User: The target is pyridoxal reductase (PLR1), a chloroplast enzyme from Arabidopsis thaliana. What is its site like for this 98-residue minibinder?

Target: CSNNTSNITTFKPLKLPLFWPWQKVKMGPLSVSPMGFGTWAWGNQLLWGYQTSMDDQLQQAFELALENGINLFDTADSYGTGRLNGQSERLLGKFIKESQGLKGKQNEVVVATKFAAYPWRLTSGQFVNACRASLDRLQIDQLGIGQLHWSTASYAPLQELVLWDGLVQMYEKGLVRAVGVSNYGPQQLVKIHDYLKTRGVPLCSAQVQFSLLSMGKEQLEIKSICDELGIRLISYSPLGLGMLTGKYSSSKLPTGPRSLLFRQILPGLEPLLLALSEIAKKRGKTMPQVAINWCICKGTVPIPGIKSVRHVEDNLGALGWKLTNDEQLQLEYAAKESPKSMIQNIFQTR

Starting binder: SPEEVLQKLDELFKEIQEALKRGDVIAVRELLLRLWELVERILEEAREKGNPEAIELIIRFFEIFARLREAFQYGDMEAFKLLLDELKELAQEIKRAL

Predicted structure:
């Protein structure tokens, strides 16, 4: 018989752990896409050369992410430079409000923002007011996740308790659907989890630098604690500031401001970069897509930056497939042979 | 003593610039934490004396410092140097307002 077989149009099983955008993951009371996007570059004239003429391109990139099932967007009240302080939040709010695809569904976007632990935020009411200011800039009535941007335990431990009470109040007043922290080390993460728990507030997320260049003992301990306590780890800088893209090497440093850091870390990364390249070729993917997919394989939600439509298109290619266990072990072994790892945030605690 | 605190501020900026010149990012990280701590003490003194001009300048200092932290974390050393210069200028304005 020359008839076509009916089996050539087989659907991919929906139960496979193939990080499709519609296969949401739990983050407290929230369901989020397996990858989100960070907006740190929005309004940043110094790091990115932001100009308002770029807003239409950023809006198109935001819409592309939404159309492809991304619902998690991370920002902070400190994002934006000079007179553009807070501009990242304002742009995100504008794009959500103007989105035709979200008409009547704006609450399906999970907005995560971060409140800086400034020393004038010395009462829980002052910290709650920081949240209200973010809501005003975003033009929304409620955040998905309100995050303390860093711990003050290293220098102002009494302030930290006040900020924790601020998170409790944000939750109790309905200003946020969930609370999280950023840049918390293992010991401090357990402490805030227990503190919030006794007050009826679940700690839903912890955001740290986590990547093939930031998976040392401390970062793995943070991940283990998150897994044990039901906290979702959000991975920032999943590409190691571009070191994991394959664009640079010890003999080909970036021009401009990153060269100093790259000079310190790139030597000795050749085994990792080769492993990334080999796997990327085998899977028909890019090295950034492999590096981001690895973060998702570890049970984290990576938040690469949005800078252009092309960046979103490339990063979306990290979804819809999964590294094999052998490929993950190959990458991890190569990463452990690296003589150096990324420097952590100055405020990350133990 | 207030004079000693302000002298330490000048010394910290010098140490940060020297560590940056030699590429010692670990030292830069440690020195930035000490700078934050020192300026917090200056803020406490300005509040105790009821000095609203100094308080306003110090608030601006911490807002710029948060952006300097981001530049450091993301390895944008040109932005880092510009922000560090801006902080150094603010530190002189704070000293004059005290």
């Amino acid at each position: 018989c020359s008839n076509n077989t009916s089996n050539i149009t087989t659907f991919k099983p929906l139960k496979l752990p193939l990080f499709w955008p519609w296969q949401k993951v739990k983050m407290g009371p929230l369901s989020v896409s397996p990858m989100g996007f960070g907006t740190w570059a929005w309004g940043n004239q110094l790091l990115w050369g932001y100009q308002t003429s770029m807003d239409d391109q950023l809006q198109q990139a935001f819409e592309l992410a939404l159309e492809n099932g991304i619902n998690l967007f991370d920002t902070a009240d400190s994002y934006g430079t000079g007179r553009l302080n807070g501009q990242s939040e304002r742009l995100l709010g504008k794009f959500i409000k103007e989105s035709q695809g979200l008409k009547g569904k704006q609450n399906e976007v999970v907005v995560a923002t971060k409140f800086a632990a400034y020393p004038w935020r010395l009462t829980s009411g002052q910290f709650v007011n920081a949240c209200r200011a973010s809501l005003d800039r975003l033009q929304i009535d409620q955040l998905g996740i309100g995050q303390l941007h860093w711990s003050t335990a290293s220098y102002a431990p009494l302030q930290e308790l006040v900020l924790w009470d601020g998170l409790v109040q944000m939750y109790e007043k309905g200003l946020v659907r969930a609370v999280g922290v950023s840049n918390y080390g293992p010991q401090q993460l357990v402490k805030i989890h227990d503190y919030l728990k006794t007050r009826g507030v679940p700690l839903c997320s912890a955001q740290v630098q986590f990547s093939l260049l930031s998976m040392g003992k401390e970062q793995l301990e943070i991940k283990s604690i998150c897994d044990e306590l039901g906290i979702r780890l959000i991975s920032y800088s999943p590409l190691g500031l571009g070191m994991l893209t394959g664009k640079y090497s010890s003999s080909k440093l970036p021009t401009g401001p990153r060269s100093l850091l790259f000079r310190q870390i790139l030597p000795g990364l050749e085994p990792l970069l080769l492993a990334l390249s080999e796997i990327a070729k085998k899977r028909g993917k890019t090295m950034p897509q492999v590096a981001i997919n690895w973060c998702i394989c570890k049970g984290t939600v990576p938040i690469p930056g949005i800078k252009s439509v092309r960046h979103v298109e490339d990063n979306l290619g990290a979804l819809g497939w999964k590294l094999t266990n052998d490929e993950q072990l190959q990458l991890e072994y190569a990463a452990k042979e690296s003589p150096k790892s990324m420097i952590q945030n100055i405020f990350q605690t133990r | 003593s207030p004079e000693e605190v302000l002298q330490k501020l000048d010394e910290l900026f010098k140490e940060i610039q020297e560590a940056l010149k030699r590429g010692d990012v670990i030292a830069v990280r440690e020195l930035l934490l000490r700078l934050w701590e020192l300026v917090e003490r200056i803020l406490e003194e300005a509040r105790e004396k009821g000095n609203p001009e100094a308080i306003e300048l110090i608030i601006r200092f911490f807002e710029i410092f948060a952006r300097l932290r981001e530049a450091f974390q993301y390895g944008d050393m040109e932005a880092f140097k510009l922000l560090l210069d801006e902080l150094k200028e603010l530190a002189q304005e704070i000293k004059r307002a005290l």

Reply: The site is mostly loops, rich in aromatic and aliphatic residues such as W40, Y118, W120, I346 and F347. All structures and outcomes here come from computation, not from measurements of binding.

User: What does R69Q do to the binder?

Reply: R69 sits in helix 3, its contacts unknown because the start has no reliable placement on the target. The mutant scores far above the start and becomes the working design. Q69 hydrogen-bonds to target N345 and the I346 backbone, packing against both. Arginine may be too long or too charged here.

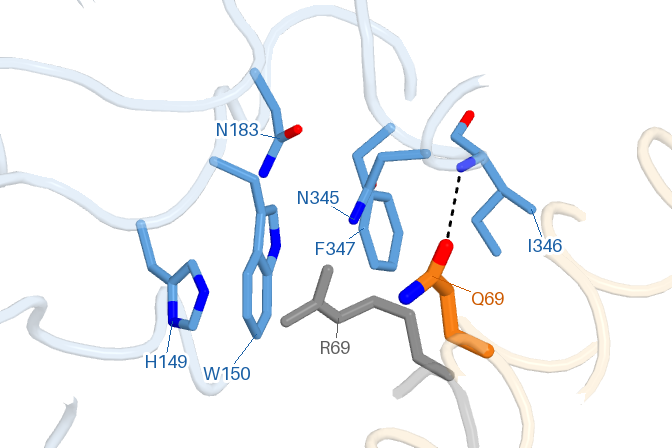
R69Q near target N345, I346 and F347, with the old side chain gray, the new one orange and target residues blue. The close-ups each come from a single predicted structure, whose polar contacts are dashed; the discussion ignores those that don't recur across predictions.

User: And V25L+I59E?

Reply: V25 in helix 2 grazes target I343, while I59 in helix 3 rests on target W120. The pair is predicted to be neutral and is not kept. L25 meets target Q264, and E59 still lies against W120, perhaps through its methylene groups.

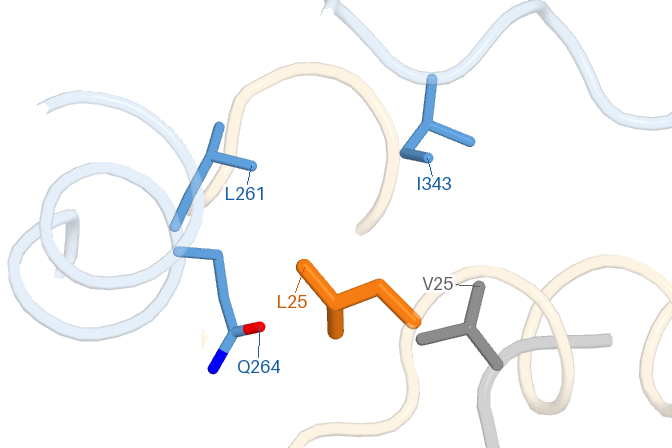
V25L beside target L261, Q264 and I343.

User: What about V25W+Q73I?

Reply: Besides V25, this replaces Q73 in helix 3, which hydrogen-bonds to target Y236 and touches Q344 and N345. The mutant scores below the working design. W25 covers target L261 and I343, while I73 contacts Y236 without the hydrogen bond. That loss may matter, though neither change is isolated.

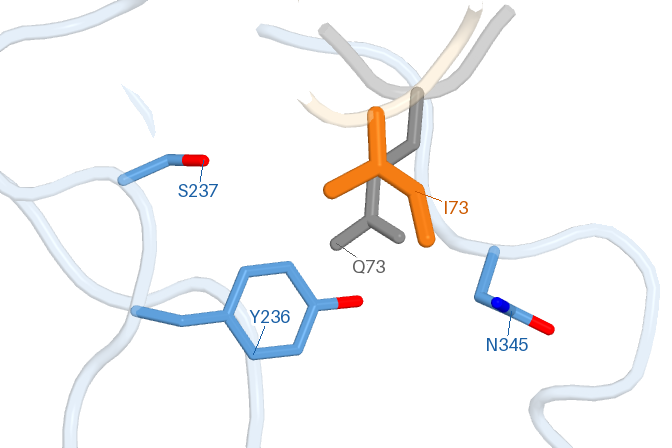
Q73I near target Y236, S237 and N345, with the old binder overlaid on the new pose.

User: How does L43R+Y74T fare?

Reply: L43 in helix 2 leans on target P119. Y74 in helix 3 touches target W40 and L241 and hydrogen-bonds to S237. The combination is predicted to be strongly deleterious, and the binder can no longer be placed reliably. Losing either hydrophobic contact could be responsible.

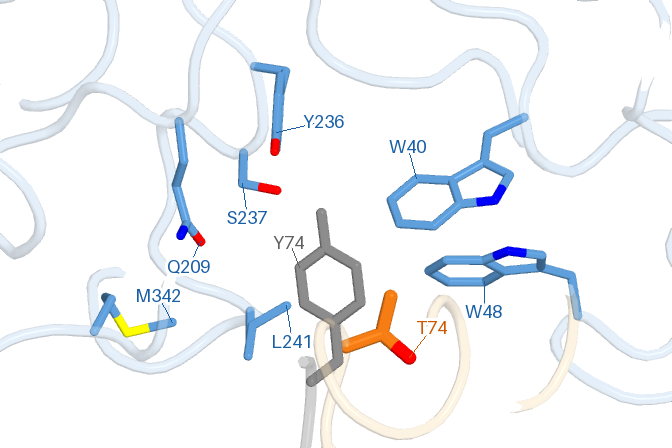
Y74T among target W40, W48, S237 and L241.

User: What happens with I26Q?

Reply: I26 in helix 2 has no consistent target contact. The mutant scores about level with the working design, which stays. Q26 finds no steady partner either.

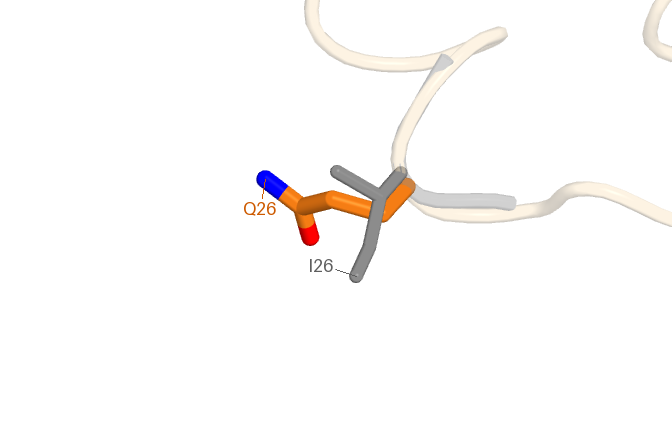
I26Q, with no target residue close enough to draw.

User: And I26E?

Reply: Replacing the same isoleucine with glutamate is predicted to be neutral. E26 also lacks a lasting contact, and it is not kept.

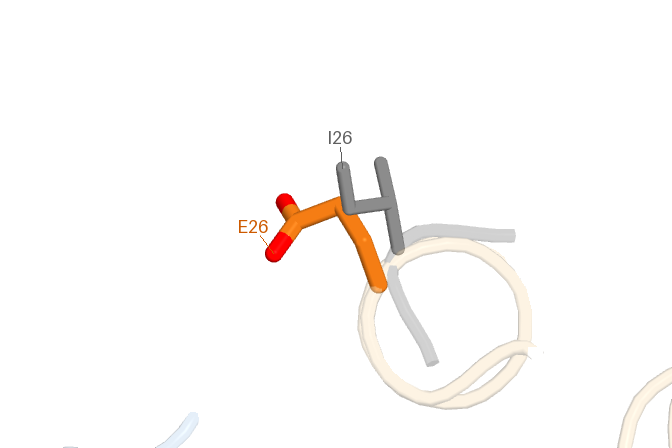
I26E, with no target residue in view.

User: And I26D?

Reply: Aspartate in place of that isoleucine scores above the working design and is carried forward with R69Q. D26 has no stable target contact, so contacts do not explain the gain. Given the glutamate result, charge alone seems insufficient.

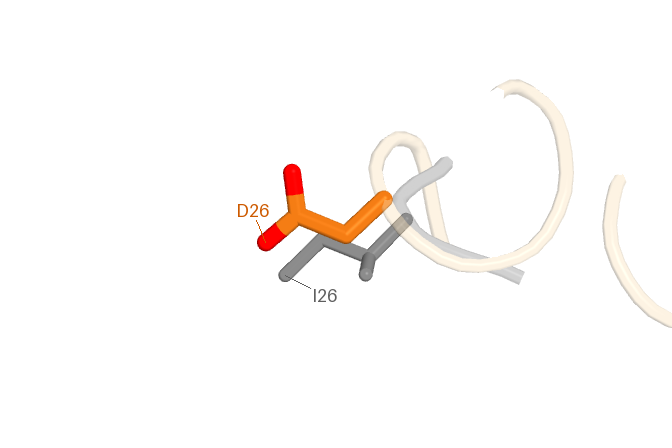
I26D, with no target residue near enough to show.

User: What does F65Y+Q69A+D76Q do?

Reply: F65 in helix 3 touches target I346, Q69 bonds to N345 and I346, and the binder's loop residue D76 lies against target L47 and P257. This mutant scores far below the working design. Y65 and A69 still touch I346, and Q76 adds target R258. Position 69 loses its hydrogen bonds and binder E70 leaves target W40, but no single cause can be assigned.

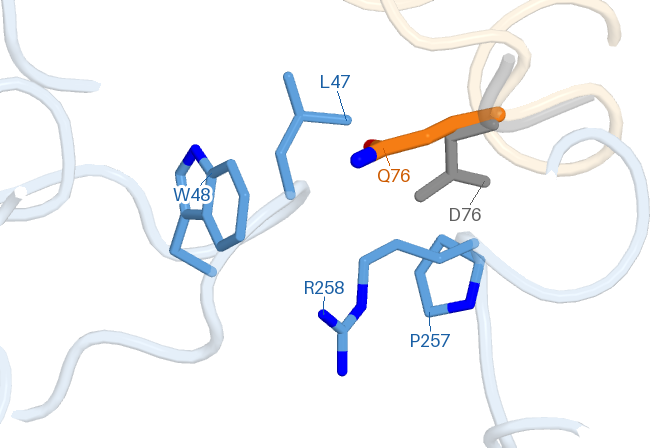
D76Q beside target L47, P257 and R258.

User: How about E63Q+Q69A+G75L?

Reply: Q69 is replaced alongside E63 in helix 3, which brushes target N85 and Y118, and loop residue G75, which skims target P257 and L261. The set is predicted to be neutral and is not kept. Q63 settles against Y118, and L75 against L261. The bonds from Q69 and the E70 contact with W40 vanish again, so either they are dispensable here or the new packing compensates.

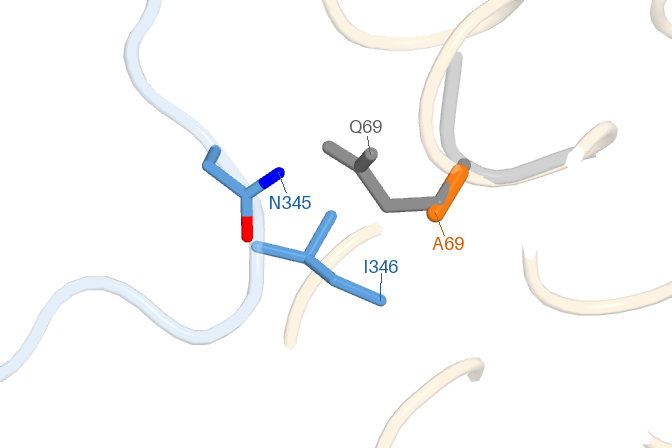
Q69A beside target N345 and I346.

User: And F62L+A71I+Q73Y?

Reply: All lie in helix 3. F62 rests on target Y118, P119 and W120, A71 grazes target L47, and Q73 bonds to target Y236 and the I343 backbone. Together the changes are predicted to be strongly deleterious. L62 loses Y118, I71 meets target L46 and L47, and Y73 lies against target L241 and L261, keeping the I343 bond. Lost aromatic packing at 62 or added bulk at 71 may unsettle the helix.

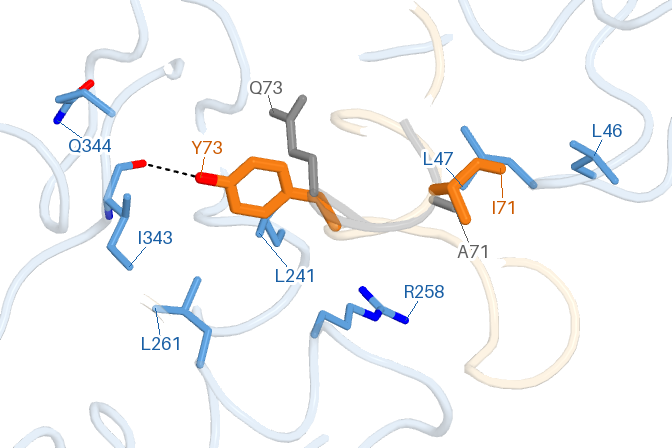
Q73Y and A71I near target L46, L47, L241 and L261, with the old binder overlaid on the new pose.

User: What about A66L+Q69V+Q73Y?

Reply: A66, also in helix 3, hardly reaches target Y118, while both glutamines make the hydrogen bonds already described. The mutant scores above the working design, and all three changes are kept. L66 packs against target Y118 and W150, and V69 against I346 and F347. Y73 now nestles among target W40, Q209, Y236 and L241, hydrogen-bonding to Q209 and S237. Fuller hydrophobic packing plausibly outweighs the lost bonds, though the credit belongs to the set.

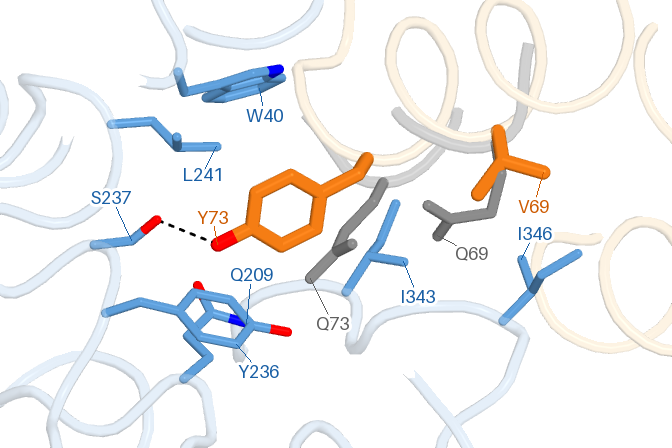
Q73Y and Q69V among target W40, Q209, Y236, S237 and I346.

User: How does E70Y+F72W fare?

Reply: In helix 3, E70 hydrogen-bonds to target W40 and N44, and F72 lies on target I343 and I346. The pair scores far below the working design. Y70 still touches W40 but bonds to target S78 instead, and W72 only skims the two isoleucines. Either change could be costly.

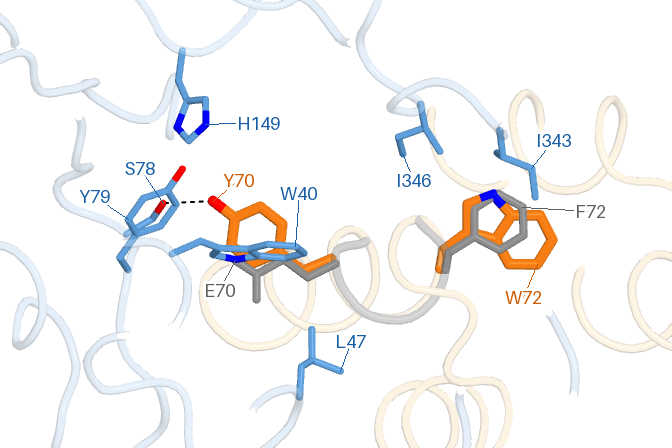
E70Y and F72W near target W40, S78, I343 and I346.

User: And E70Y alone?

Reply: This replaces the glutamate bonded to W40 and N44 while leaving F72. It too is predicted to be strongly deleterious. Y70 again trades those bonds for one to S78, suggesting that a bulky phenol cannot stand in for a carboxylate accepting hydrogen bonds from tryptophan and asparagine.

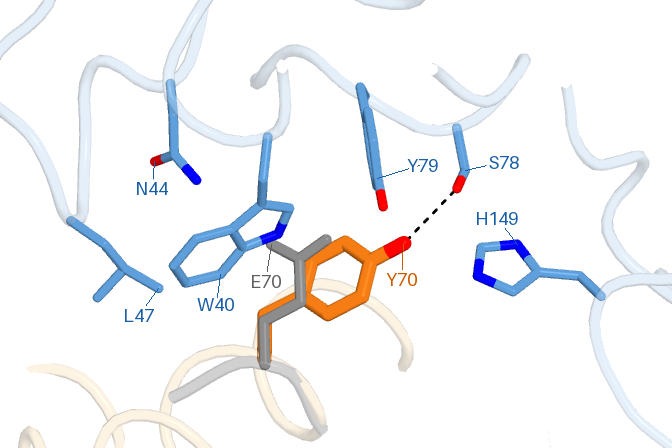
E70Y beside target W40, N44 and S78.

User: What does L83Y do?

Reply: L83 in helix 4 touches target L46. The mutant scores on a par with the working design, so leucine stays. Y83 keeps that contact, suggesting room for either side chain.

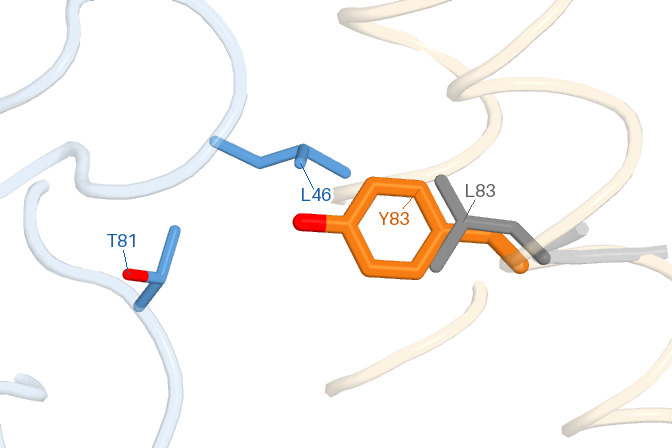
L83Y near target L46 and T81.

User: Which design is best overall?

Reply: The one carrying I26D+A66L+R69V+Q73Y, which scores far above the start and has a confidently predicted interface.

Its sequence: SPEEVLQKLDELFKEIQEALKRGDVDAVRELLLRLWELVERILEEAREKGNPEAIELIIRFFEIFLRLVEAFYYGDMEAFKLLLDELKELAQEIKRAL

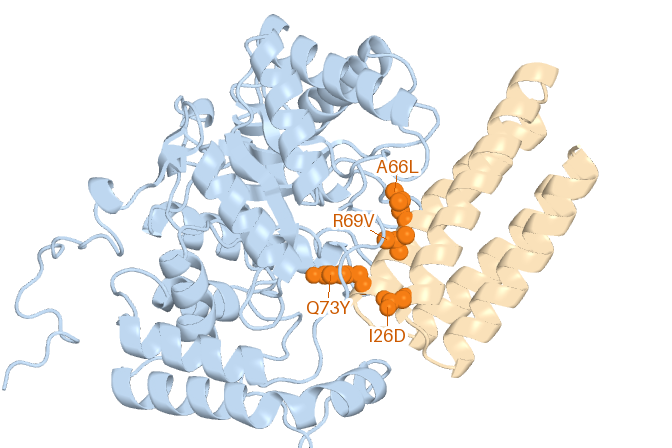
The final complex, with the target pale blue, the binder pale orange and side chains differing from the start as orange spheres.

User: What does this target want from a binder?

Reply: The predictions favor an interface centered on helix 3. As a set, they favor leucine at 66 against target Y118 and W150, a compact uncharged residue at 69 beside I346, and tyrosine at 73 bonding to Q209 and S237. That tyrosine appears to depend on its neighbors.

They also favor keeping glutamate at 70 for target W40 and N44 and, less certainly, the binder's F62, F72, Y74 and L43. Helix 2 adds packing through W36 and bonds to the target backbone through R29. Aspartate is preferred at 26, for unclear reasons, while 83 accepts leucine or tyrosine.

The clearest things to avoid are arginine at 69 and tyrosine at 70. Shrinking the aromatics at 62 or 74 also looks risky, though that evidence comes only from combined changes.